Q: How does a small helical binder hold on to a surface where hydrophobic side chains lie among charged and polar ones? That is the problem at this site on bacterial peptide deformylase.

The target sequence is: MAVKDILLLGDPKLYEKSVPVEKSELKELLPQFNLMFETVLDFREKYGAGRAISAPQIGLLKRIVCINIDKPIAIINPELKIPGNEMIELWDDCMSFPNLFVKVKRHKKLTLSFYDLNWEKQTWQLEDDMAELIQHEFDHLDGILAVQRAVDNKSFRWKPSD

The starting minibinder, 64 residues long, is: GDLSDRVRELKGYLSEDYSDKTFRDFERYLREELGIEEIDEDEAGLLAQLFFVYMEEVRERRRR

Predicted starting complex, target first:
């Protein structure tokens, strides 16, 4: 199986803002969705971690997030609303910096709206772990890496290789 | 049937990564495990979603 090399911290494409998907281009993007789901699965098999990938991480500057926890789910043209001001603090990681944990603050709750692969609008109310995951992946679409959201200059830890 | 045509179309988009057998097995899975006999022409995204779920299940069976 072919797995796209994941762009690493410092690659200029990771800092660019991604553009929305048009419905008319959905079919031509199916190979890219396949690649993203396979990449998440391959990464998890190899390193024991990885639940999601954003399209910029494979060099595709489109507003797409692919997640796979229980099943593969495509999140197209996501929008976030923050319903409150509660925050959580956690150690975050990323495929684009696989040996590093960064401590960040995220909103505890969010409302996510997006289009699925059938181009139907979905709305999820998320909190805690899932809210953190979606905020992480959404930031990629705006060219923001989690290391840019470090709480302070002591908010980095080395992640041992297995 | 229409299912076979839809699966053939999906194969056209994904052909370089998968064998013909993969798509035949996927079609059988849809019919026999999910009871799906038809997919509309405008539901290509739904069919792709089903394929991605199916391939995850295939991948899990191959893991040792």
């Amino acid at each position: 199986m072919a797995v796209k090399d994941i762009l690493l911290l410092g690659d200029p494409k990771l800092y660019e803002k991604s553009v929305p998907v048009e419905k008319s281009e959905l079919k031509e993007l199916l190979p890219q969705f396949n690649l993203m789901f396979e990449t998440v699965l391959d990464f998890r098999e190899k390193y024991g971690a990885g639940r999601a990938i954003s399209a910029p991480q494979i060099g595709l500057l489109k507003r797409i997030v692919c997640i796979n926890i229980d099943k593969p789910i495509a999140i197209i043209n996501p929008e976030l609303k923050i319903p409150g001001n509660e925050m959580i603090e956690l150690w975050d990681d990323c495929m684009s910096f696989p040996n590093l944990f960064v401590k960040v603050k995220r909103h505890k709750k969010l409302t996510l709206s997006f289009y699925d692969l059938n181009w139907e609008k979905q709305t999820w109310q998320l909190e805690d772990d899932m809210a953190e995951l979606i905020q992480h992946e959404f930031d990629h679409l705006d060219g923001i890496l989690a290391v840019q959201r470090a709480v302070d200059n002591k908010s980095f830890r080395w992640k041992p290789s297995d | 049937g229409d299912l076979s045509d839809r699966v053939r179309e999906l194969k056209g988009y994904l052909s370089e990564d998968y064998s013909d057998k993969t798509f035949r097995d996927f079609e059988r899975y849809l019919r026999e495990e999910l009871g799906i006999e038809e997919i509309d022409e405008d539901e290509a995204g739904l069919l792709a979603q089903l394929f991605f779920v199916y391939m995850e299940e295939v991948r899990e069976r191959r893991r040792r």

A: It has to cover the nonpolar patches while finding partners for any polar groups it shields from water. All structures and binding outcomes here are computed predictions, with no measurement behind them. Each candidate is made from, and compared with, the best design so far, called the reference.

Q: Does the binder's G45E variant bind less well than the starting reference?

A: Yes, far less well, by prediction. G45, in the binder's third helix, grazes target L117 and N118, and glutamate leaves no reliable pose. There is probably too little room for a side chain.

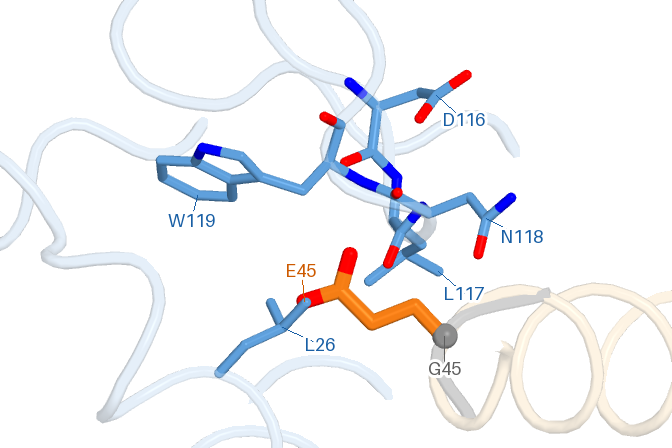
G45E laid onto the earlier pose, with the old residue gray, the new one orange, and target residues including L117 and N118 blue. In every panel, a dashed line is a polar contact in that particular model; some don't hold up in repeat predictions, and the text doesn't count them.

Q: Does R63I make the association less stable?

A: Yes, the predicted association is much less stable. Binder R63 rests against target E45, while the isoleucine candidate cannot be placed with confidence. A short hydrocarbon presumably suits that acidic neighbor less than a long, positive side chain.

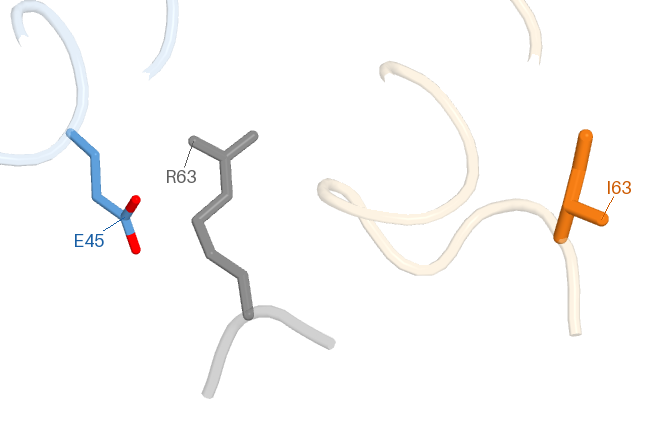
R63I laid onto the earlier pose, beside target E45.

Q: Do Q49D and F52E together improve complementarity?

A: No, modelled binding worsens sharply, with no dependable pose. Binder Q49 hydrogen-bonds to the backbone of target P72 and touches L117, while binder F52 nestles among target F33, N34, F37, P72 and L117. Burying acids there is probably costly, though neither swap can be blamed alone.

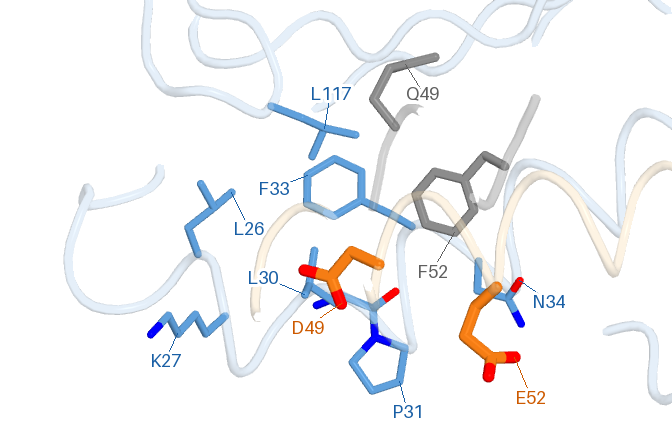
Q49D and F52E laid onto the earlier pose, with target residues including F33, N34 and L117.

Q: Does R59Y bind more tightly or more loosely than the reference?

A: More loosely, the prediction says. Binder R59, in helix 3, forms salt bridges with target E38, D42 and E45 and leans on L41. Tyrosine has no positive charge to offer those acids, and its placement is uncertain.

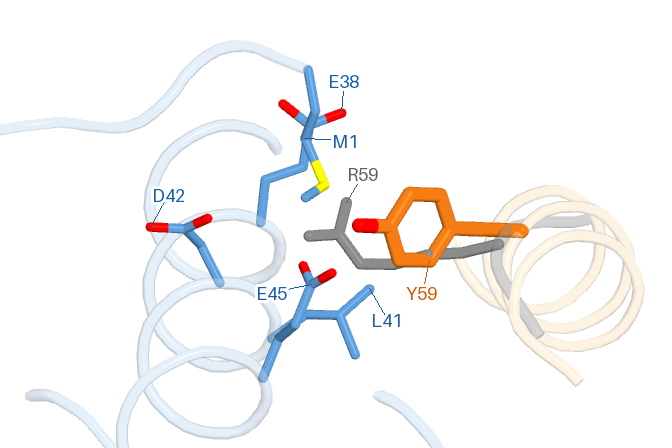
R59Y with target residues including E38, L41, D42 and E45.

Q: Is the E56A version a better binder?

A: Yes, it is predicted to be better, and becomes the reference. Binder E56 touches target L41 and hydrogen-bonds to N68. Alanine instead sits against target P72, while binder V53 loses its packing there. Removing an acid near the target's acidic stretch may be what helps.

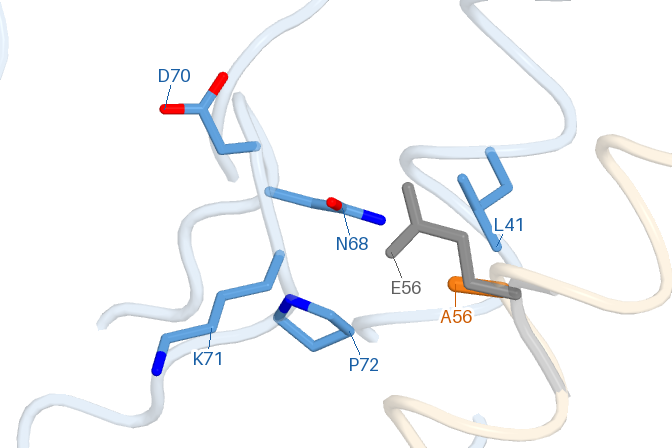
E56A with target residues including L41, N68 and P72.

Q: Does Y18W bind less well than this reference?

A: Yes, predicted binding is far weaker. From a binder loop, Y18 lies against target N34 and hydrogen-bonds to it and to E38. Tryptophan yields no trustworthy pose, perhaps because it is bulkier and lacks the hydroxyl.

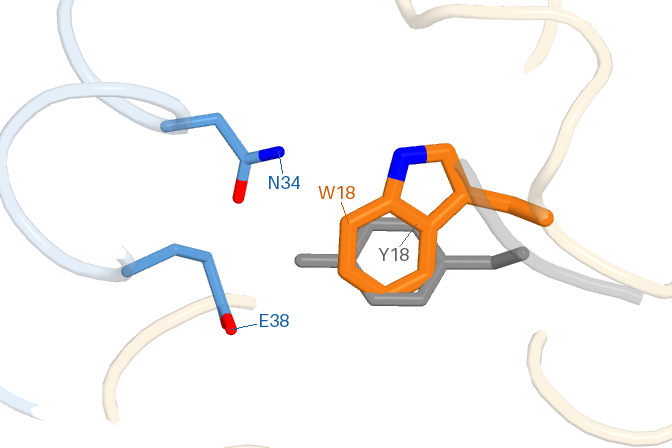
Y18W laid onto the earlier pose, beside target N34 and E38.

Q: Does R8E destabilize the association?

A: No, the computed association becomes more stable, and the swap is kept. Neither residue at this helix 1 position makes lasting contact with the target. Binder L46 gains a backbone hydrogen bond to target N118, but the contacts don't explain how.

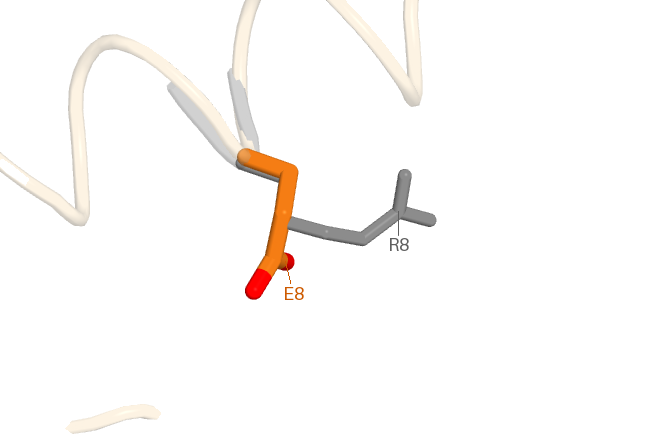
R8E, with no target residue near enough to draw.

Q: Do A44F and V53T together improve the fit?

A: Yes, predicted binding improves, and both carry forward. Binder A44 touches only target K27, whereas phenylalanine also reaches L26 and L30. Binder T53 just brushes target P72, much as valine does. The pose shifts, bringing binder F23 onto target L30, P31 and N34, while helix 1 loses contacts with target K27 and N34. Added hydrophobic burial is a plausible cause, but the swaps' effects aren't separated.

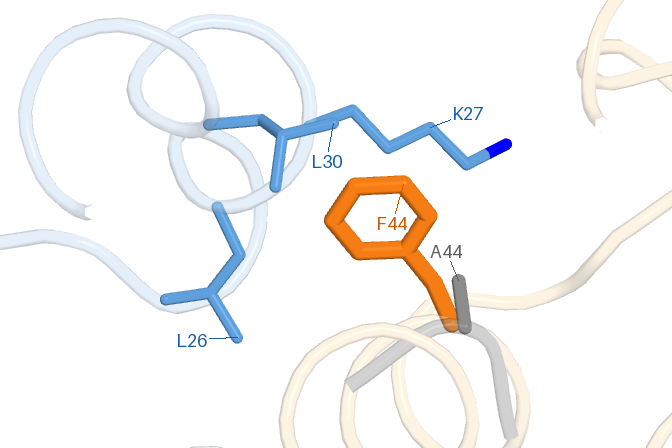
A44F with target L26, K27 and L30.

Q: Does G45S bind more tightly or more loosely?

A: Far more loosely, as modelled. Even serine gives no convincing pose where glycine skims target L117 and N118. Together with G45E, this suggests that the close approach needs glycine.

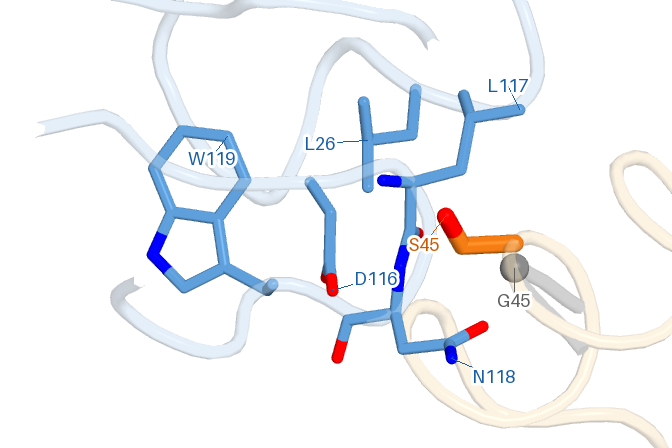
G45S laid onto the earlier pose, with target residues including L117 and N118.

Q: Is the candidate with L46M and E60Q a better binder?

A: No, it is predicted to be much poorer. Binder L46 touches target N118 and hydrogen-bonds to it through the backbone, and binder E60 forms a salt bridge with target R44. The candidate has no reliable pose. Losing that charge pair may matter, but either swap could be responsible.

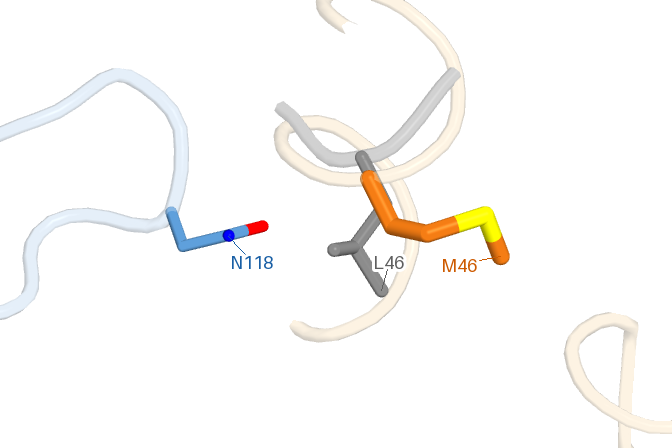
L46M beside target N118.

Q: Does L46D bind less well than the reference?

A: No, about as well in the prediction, so L46 stays. Aspartate keeps the backbone bond to target N118 and trades packing for another hydrogen bond to it, while binder A56 loses contact with target P72. These changes may cancel.

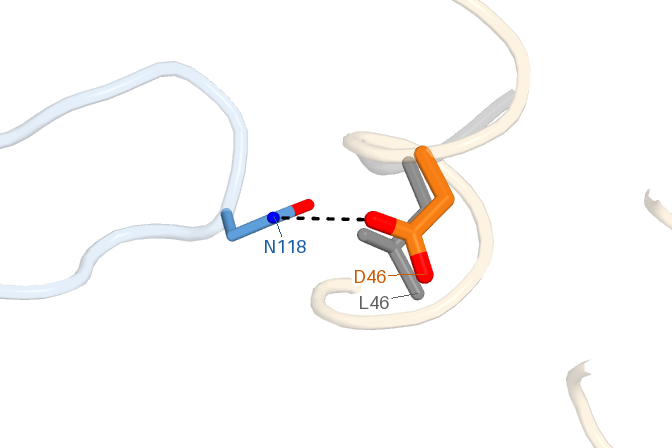
L46D beside target N118.

Q: Does T53D make the complex less stable?

A: No, computed stability is about the same, and the reference stands. Threonine's faint contact with target P72 gives way to a salt bridge with K71, possibly offset by binder M55 coming away from target F37 and E38.

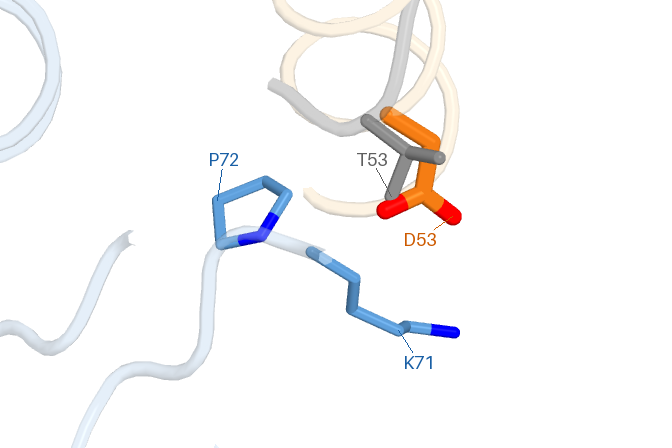
T53D with target K71 and P72.

Q: Does T53I improve complementarity?

A: No, modelled binding worsens greatly, although isoleucine sits more fully against target P72 than threonine does. Binder M55 leaves target F37 and E38, but that also happens with T53D, so the contacts don't account for the drop.

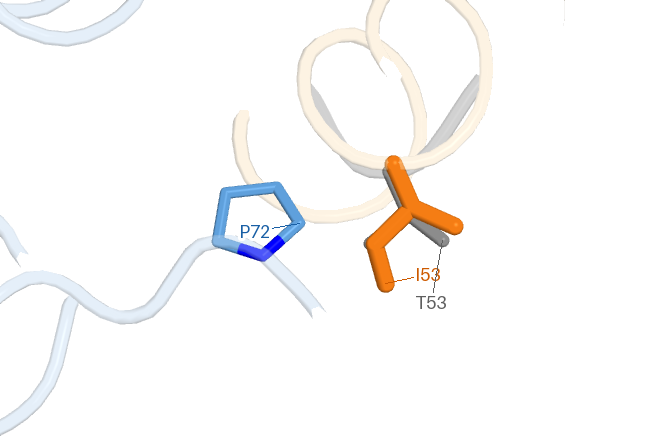
T53I beside target P72.

Q: Does D17F tighten or loosen binding?

A: It tightens predicted binding and joins the reference. Binder D17, in helix 1, has no steady partner, whereas phenylalanine lies on target P31 and N34. The pose shifts: binder E9 pairs with target K27, binder Y13 meets target K27 and E28, and binder F23 leaves target L30, P31 and N34. The new ring seems to take over part of that patch.

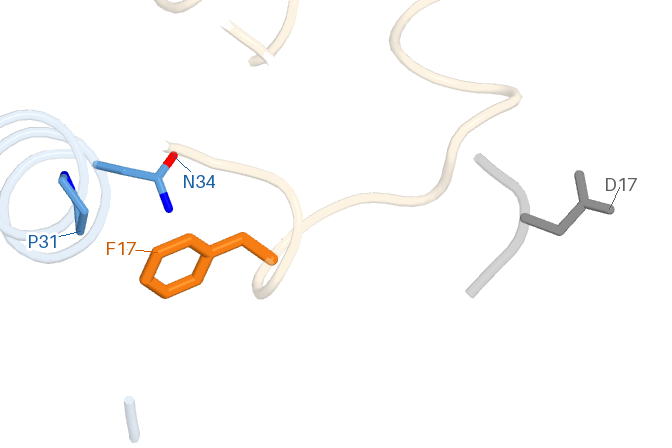
D17F with target P31 and N34, the old binder laid onto the new pose.

Q: Is the E43N version better than the reference?

A: No, they are predicted to be on par, so E43 remains. In this binder loop, glutamate hardly reaches target N118, while asparagine hydrogen-bonds to it. That bond may do little more than replace one with water.

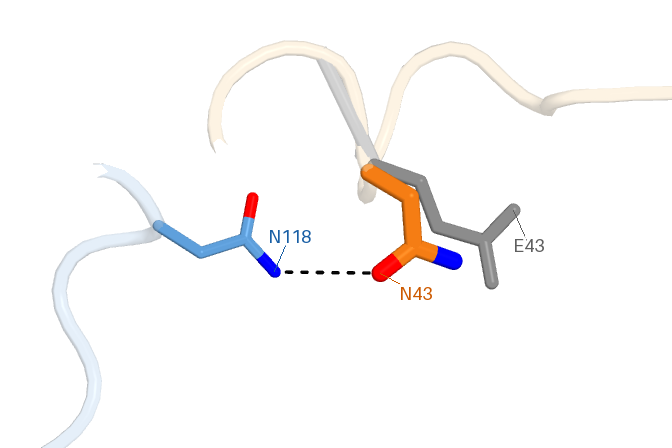
E43N beside target N118.

Q: Does F44W bind less well?

A: Yes, it is expected to bind far less well. Both rings contact target K27 and L30, but with tryptophan, binder L14 loses target L30 and binder F17 loses target P31. The larger ring may prop helix 1 away.

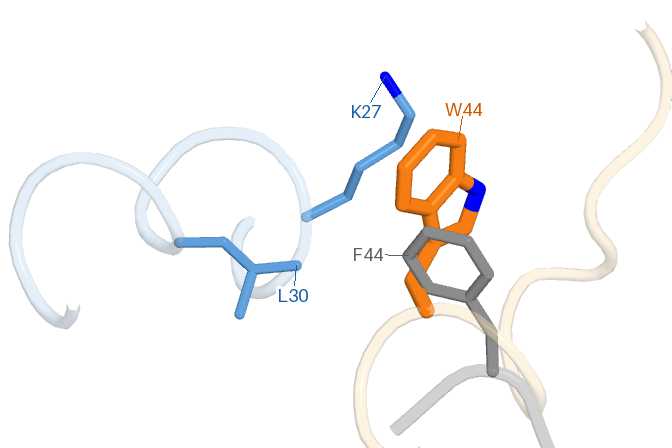
F44W with target K27 and L30.

Q: Does R59N make the association less stable?

A: Yes, predicted stability falls. Arginine's salt bridges to target E38, D42 and E45 and its contact with L41 give way to a hydrogen bond with E38. As with tyrosine, the missing positive charge is the likely reason.

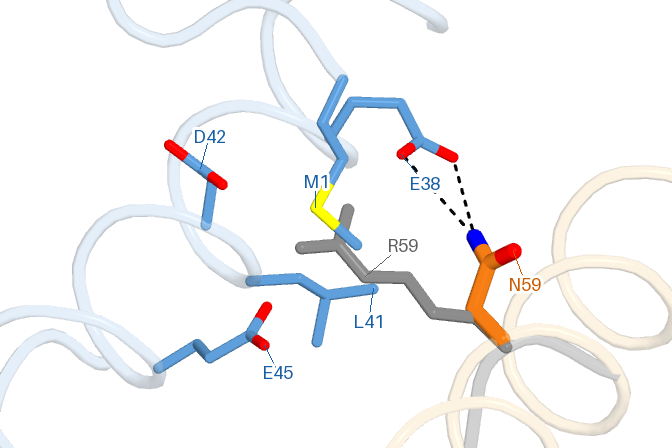
R59N with target residues including E38, L41, D42 and E45.

Q: Which design comes out best overall?

A: The one carrying R8E, D17F, A44F, V53T and E56A. It is predicted to bind far better than the start, with a confidently modelled interface.

Its sequence is: GDLSDRVEELKGYLSEFYSDKTFRDFERYLREELGIEEIDEDEFGLLAQLFFTYMAEVRERRRR

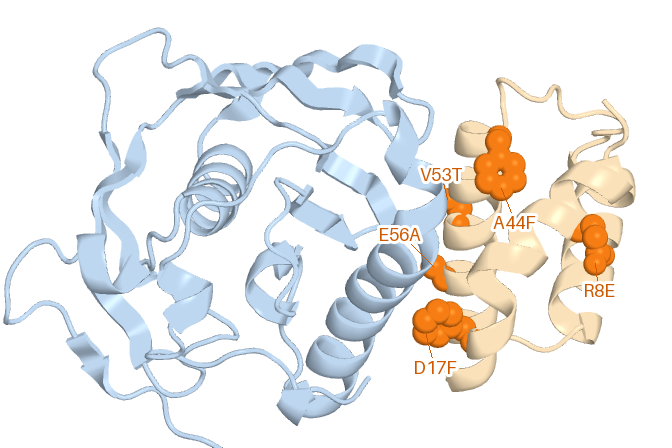
The final complex, with the target pale blue, the binder pale orange, and side chains that differ from the start as orange spheres.

Q: What does this target want from a binder?

A: The predictions favor a hydrophobic center with matched polar groups around it. Binder F52 occupies the patch around target F33, F37 and L117, while binder Y13, L14, F17, F44 and A48 cover the helix around target L30 and P31. Around them, binder R59 supplies a long, positive side chain for target E38, D42 and E45, and binder E9 pairs with target K27. Binder Y18 and Q49 offer hydrogen bonds to target N34 and the P72 backbone, respectively.

On the binder, the predictions also favor glycine at 45, alanine over glutamate at 56 and, for unclear reasons, glutamate over arginine at 8. They argue against tryptophan at 18 or 44, isoleucine at 53 or 63, acids at 49 and 52 together, L46M combined with E60Q, and removing the charge at 59. Extra polar contacts from 43, 46 or 53 bring no predicted gain.